Biochemist: The target is a RAWUL domain-containing protein: MRVHLSSLLQVSICLECNSSKLRGLKRKWIRCSAQATVLHLKKFIAKKLNLTSFNELDILCNEEILGKDHTLKFVVVTRWRFKKSPLLLHYRPKMDLL

The starting antibody Fv, numbered sequentially along its heavy (HC) and light (LC) chains, is: VH: QVQLQESGPGLVKPSETLSLTCTVSGFSLTNVILSWIRQPPGKGLEWIGYIYSDGFTSFHSPLKSRVTISVDTSKNQFSLKLSSVTAADTAVYYCAKDELLLDSSGRLVPAIVYWGQGTLVTVSS VL: DIQMTQSPSSLSASVGDRVTITCRASENIDDYLAWYQQKQGKAPKLLLYAADNLEDGVPSRFSGSGSGTDYTLTISSLQPEDFATYFCQHDYGYTRTFGQGTKLEIK

All structures and binding outcomes here are computed predictions, not measurements.

Characterise the binding outcome of HC L100R + LC D91G.

Structural biologist: Predicted binding is severely impaired. In the starting design, our first reference, HC Leu100 rests against target Lys73, Phe74 and Val77, and LC Asp91 forms a salt bridge with target Arg81. The mutant cannot be placed reliably. Putting charge on a hydrophobic patch or removing the bridge could each be responsible.

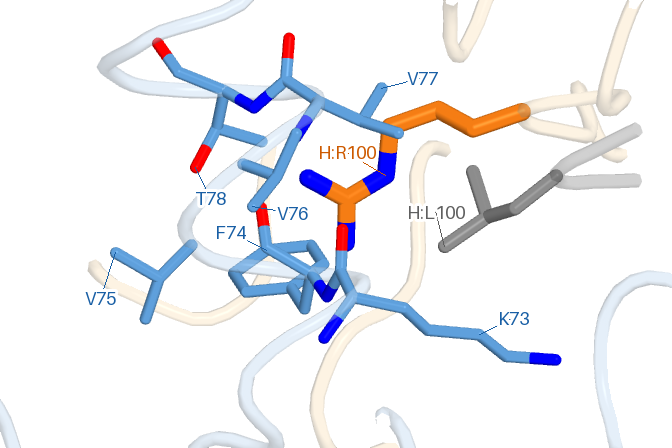
HC L100R laid onto the reference pose near target Lys73, Phe74 and Val77, with the old side chain gray, the new orange and target residues blue. Only one of the repeated predictions is pictured each time, with dashes for its possible hydrogen bonds; some don't hold up in repeat predictions, and the text doesn't count them.

Biochemist: How does HC N31E compare with the reference?

Structural biologist: It falls short in predicted affinity. HC Asn31 hydrogen-bonds to the backbones of target Asp69 and Thr71. Glutamate keeps Thr71 but loses Asp69, perhaps because it lacks the amide's donor. HC Tyr52 and Leu100 also slip off target Phe74.

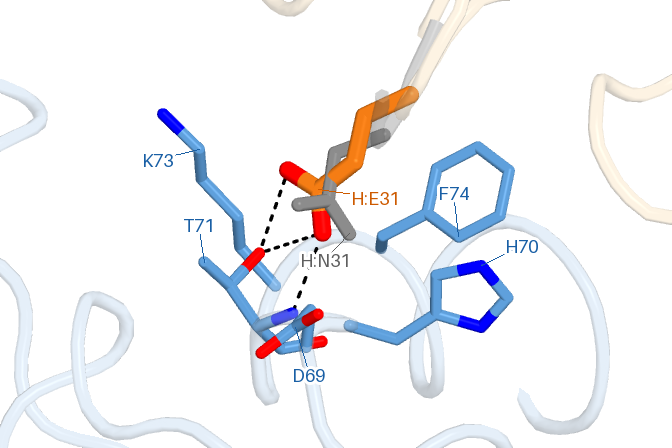
HC N31E beside target Asp69, His70, Thr71 and Phe74.

Biochemist: What is the net effect of HC N31H + HC Y52T + HC Y114W?

Structural biologist: A large predicted loss, with no dependable pose. The mutant gives up the HC Asn31 amide and the HC Tyr52 ring, which lies against target Phe74 and Thr78. HC Tyr114 has no stable target contact, though its replacement may also matter.

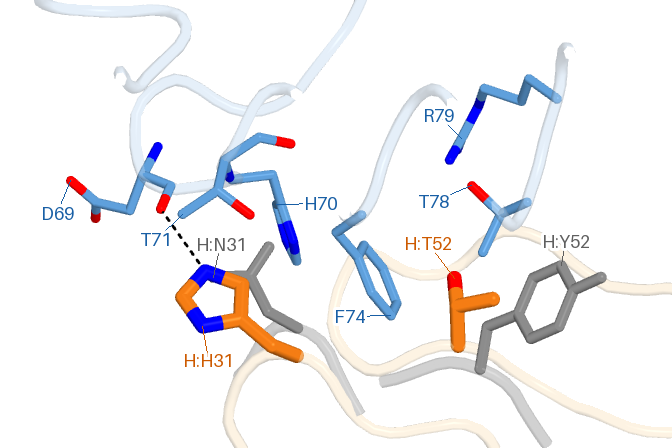
HC N31H + HC Y52T near target Asp69, Phe74 and Thr78.

Biochemist: Characterise HC Y52Q + HC L100K + LC Y32E.

Structural biologist: Modelled binding is much weaker, and the pose is uncertain. HC Tyr52 and Leu100 cover the target helix around Phe74, while LC Tyr32 touches target Arg81 and Phe82. Flexible polar replacements probably cover these surfaces poorly.

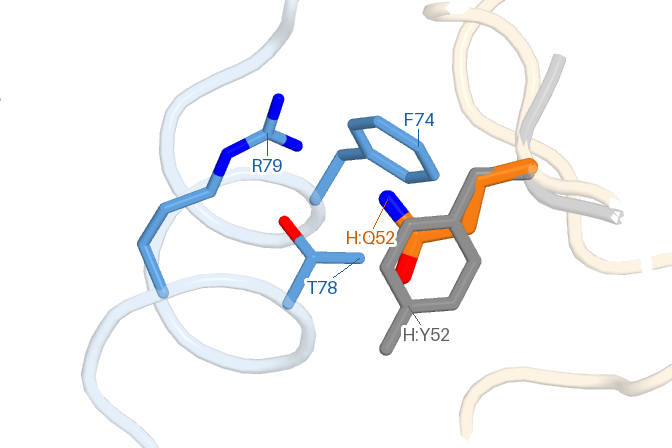
HC Y52Q laid onto the reference pose by target Phe74, Thr78 and Arg79.

Biochemist: How does HC I33Y + LC D91W + LC Y92W compare?

Structural biologist: It is predicted to fall far short. HC Ile33 only grazes the target helix, LC Asp91 pairs with target Arg81, and LC Tyr92 meets target Phe82. No convincing pose emerges. The larger rings may crowd the interface, and tryptophan cannot supply a salt bridge.

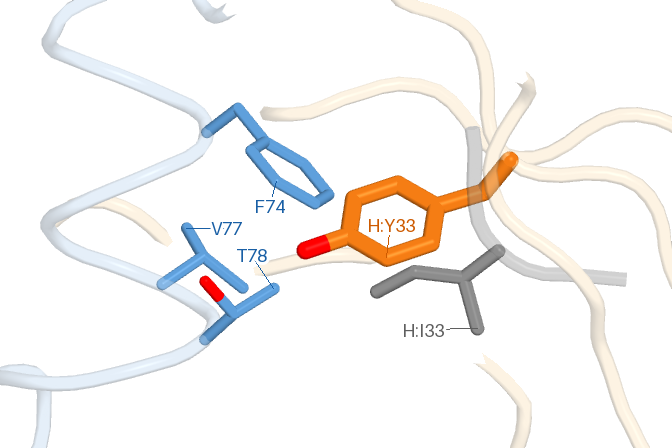
HC I33Y near target Phe74, Val77 and Thr78.

Biochemist: What is the net effect of HC N31D?

Structural biologist: A computed loss in binding. Aspartate hydrogen-bonds to target His70 and Thr71 but, like glutamate, misses the Asp69 backbone. Since it matches asparagine in size, the missing donor or the added negative charge is the likely cause.

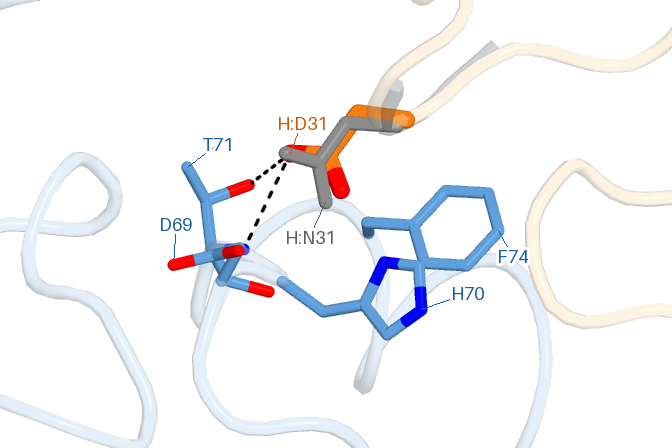
HC N31D beside target Asp69, His70 and Thr71.

Biochemist: Characterise HC D54Y + HC P110A + LC Y32R.

Structural biologist: Expected binding is greatly impaired, with no trustworthy pose. The mutations remove the HC Asp54 salt bridge to target Arg79, trim HC Pro110 where it meets target Val77 and Arg81, and put positive charge near Arg81. Their effects cannot be separated.

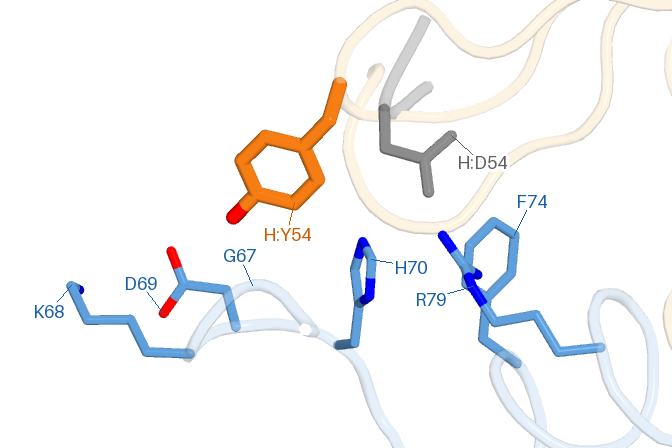
HC D54Y near target His70, Phe74 and Arg79.

Biochemist: How does HC D103S + HC L108Y + LC Y94E compare?

Structural biologist: It outperforms the reference in predicted binding and replaces it. HC Leu108 touches target Leu9, Lys73 and Val76. Tyrosine keeps Lys73, reaches Ala34 and hydrogen-bonds to the target's Ser6 backbone. A ring with a polar tip plausibly suits this spot. The other two positions make no lasting contact before or after, but could still contribute.

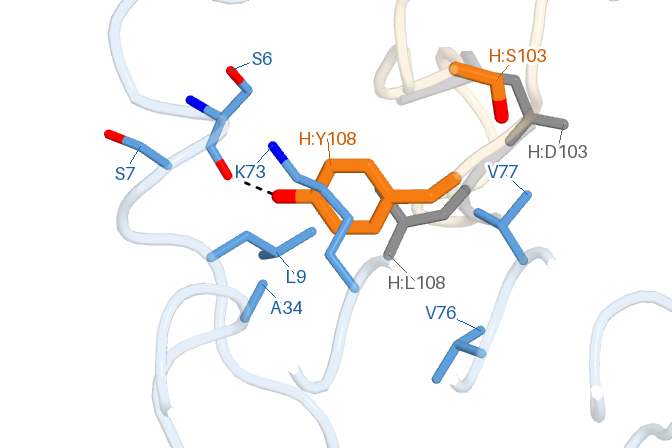
HC L108Y + HC D103S with target Ser6, Leu9, Ala34 and Lys73.

Biochemist: What is the net effect of HC L100D + LC Y92L + LC G93V?

Structural biologist: A large predicted loss, leaving the pose unresolved. Charge again replaces HC Leu100 against the target helix, and the LC Tyr92 ring on target Phe82 disappears. Valine might also distort the LC Gly93 backbone, which hydrogen-bonds to target Arg81.

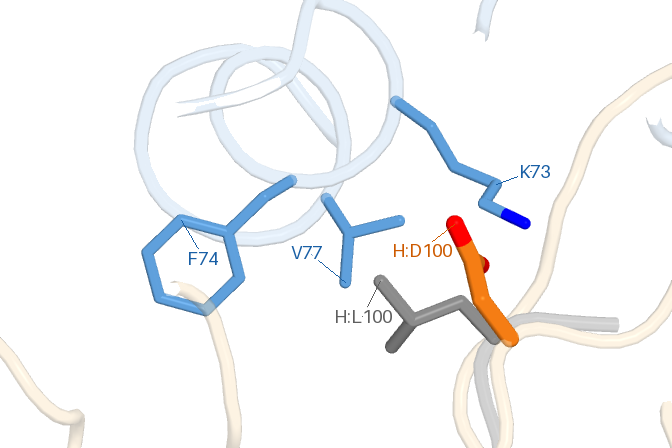
HC L100D laid onto the reference pose by target Lys73, Phe74 and Val77.

Biochemist: Characterise HC L101K + HC L102I.

Structural biologist: Predicted binding improves, making this the reference. HC Leu102 touches target Ser6 and Leu9, whereas isoleucine meets Leu8. HC position 101 has no steady contact either way. Elsewhere, HC Tyr108 gains target Val11 and Val76, and LC Asp30 pairs with target Lys84, although HC Asp54 loses a hydrogen bond to target His70. The benefit may come from the loop settling differently.

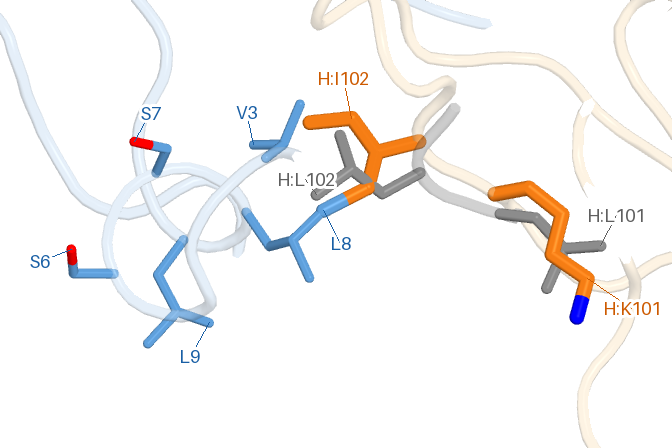
HC L101K + HC L102I with target Ser6, Leu8 and Leu9.

Biochemist: How does LC Y32I + LC Y92W compare?

Structural biologist: Its modelled affinity falls short. Both new side chains still touch target Phe82, but isoleucine loses LC Tyr32's packing against target Arg81 and its hydrogen bond to that backbone. HC Arg107 picks up a bond there, apparently without compensating. The tryptophan may share the blame.

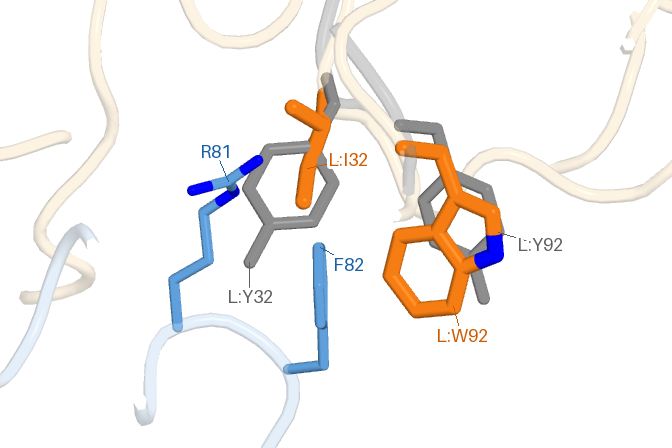
LC Y32I + LC Y92W beside target Arg81 and Phe82.

Biochemist: What is the net effect of HC N31K + HC S103Y?

Structural biologist: A large computed loss, without a reliable pose. Lysine probably cannot reproduce the short amide's bonds to target Asp69 and Thr71. HC Ser103 has no regular target partner, but a bulky ring there might disturb its loop.

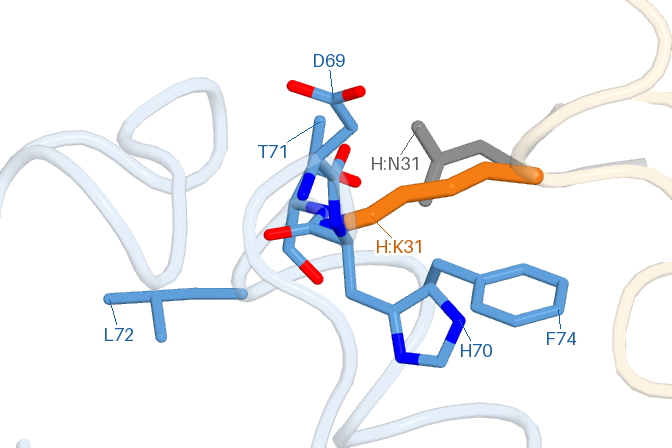
HC N31K laid onto the reference pose by target Asp69, His70 and Thr71.

Biochemist: Characterise HC T30S.

Structural biologist: Predicted binding is impaired. HC Thr30 only brushes target Asp69, and serine makes no persistent contact. So small a difference does not explain the result.

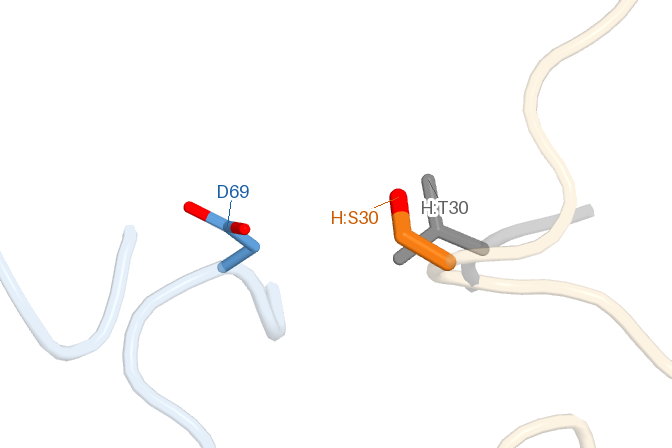
HC T30S near target Asp69.

Biochemist: How does HC Y52R + HC S103D compare?

Structural biologist: It falls far below the reference in expected affinity. Arginine keeps the tyrosine's contact with target Thr78 and adds a hydrogen bond to its backbone, but sits near target Arg79, suggesting repulsion. The salt bridge to target Lys84 also goes. HC Asp103, the starting residue restored, still makes no steady contact.

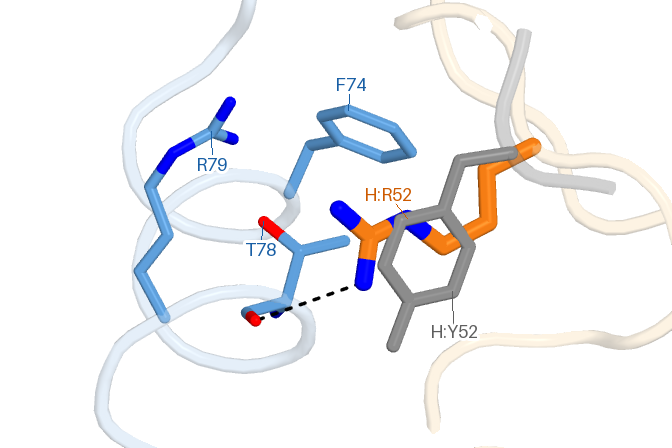
HC Y52R beside target Phe74, Thr78 and Arg79.

Biochemist: What is the net effect of LC Y32S?

Structural biologist: A predicted gain, and this becomes the reference. Serine gives up the ring's packing on target Arg81 and Phe82, and hydrogen-bonds to Arg81 in place of the old backbone bond. HC Val109 now meets that arginine and HC Asp54 regains its bond to target His70, though the bridge to target Lys84 is lost. A small, neutral polar residue may let the heavy chain close in.

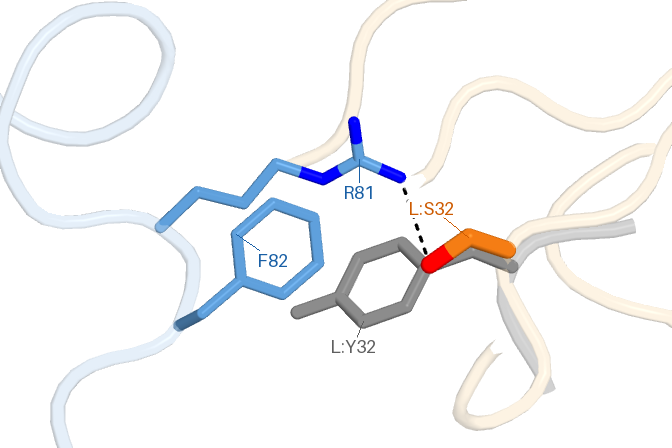
LC Y32S beside target Arg81 and Phe82.

Biochemist: Characterise HC N31D + HC S53N + HC Y108I.

Structural biologist: Computed binding is greatly impaired. HC Asp31, already unfavorable alone, again misses target Asp69. HC Ile108 lies against target Leu9 and the helix, but loses tyrosine's hydrogen bond to the target's Gln10 backbone and its contacts with Val11 and Ala34. HC position 53 only skims the target either way.

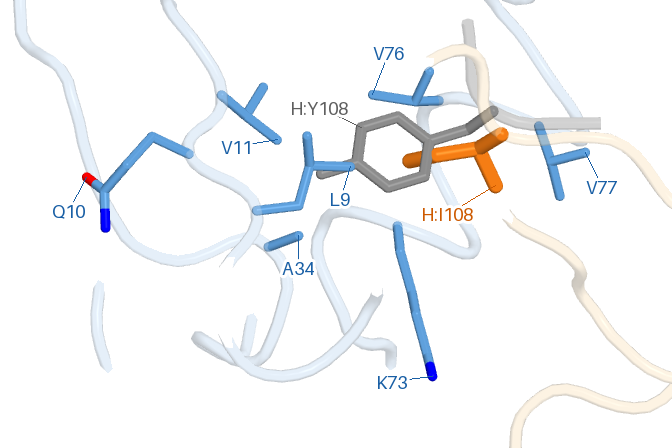
HC Y108I among target Leu9, Gln10, Val11, Ala34 and Lys73.

Biochemist: Which design is best overall?

Structural biologist: The one carrying HC L101K + HC L102I + HC D103S + HC L108Y + LC Y32S + LC Y94E. It is predicted to bind far better than the start, with a confidently modelled interface: VH: QVQLQESGPGLVKPSETLSLTCTVSGFSLTNVILSWIRQPPGKGLEWIGYIYSDGFTSFHSPLKSRVTISVDTSKNQFSLKLSSVTAADTAVYYCAKDELKISSSGRYVPAIVYWGQGTLVTVSS VL: DIQMTQSPSSLSASVGDRVTITCRASENIDDSLAWYQQKQGKAPKLLLYAADNLEDGVPSRFSGSGSGTDYTLTISSLQPEDFATYFCQHDYGETRTFGQGTKLEIK

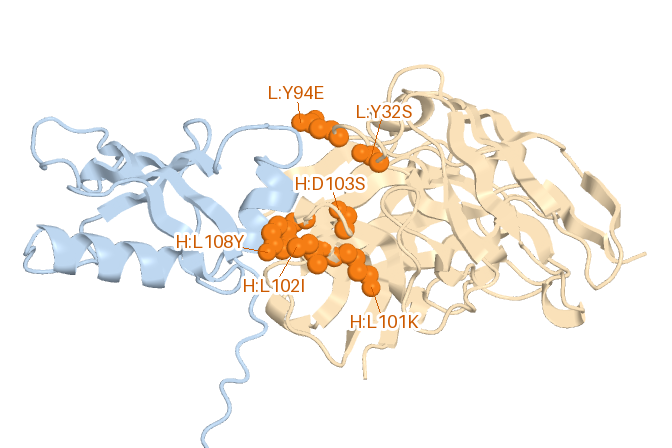
The final complex, with the target pale blue, the binder pale orange and side chains that differ from the start as orange spheres.

Biochemist: What does this target want from a binder?

Structural biologist: The predictions favor uncharged, hydrophobic cover for the target helix around Phe74, Val77 and Thr78, supplied by HC Tyr52, Leu100 and Pro110. Beside it, they favor side chains that bond to the target backbone: the HC Asn31 amide at Asp69 and Thr71, and probably HC Tyr108 at Gln10.

The target's arginines take acidic partners, HC Asp54 for Arg79 and LC Asp91 for Arg81. Small, polar LC Ser32 also suits target Arg81, while LC Tyr92 covers target Phe82.

The predictions disfavor acids at HC 31 and serine at HC 30. On the weaker evidence of combined mutations, they also argue against charge at HC 100, arginine facing the target's arginines, and giving up either acidic partner.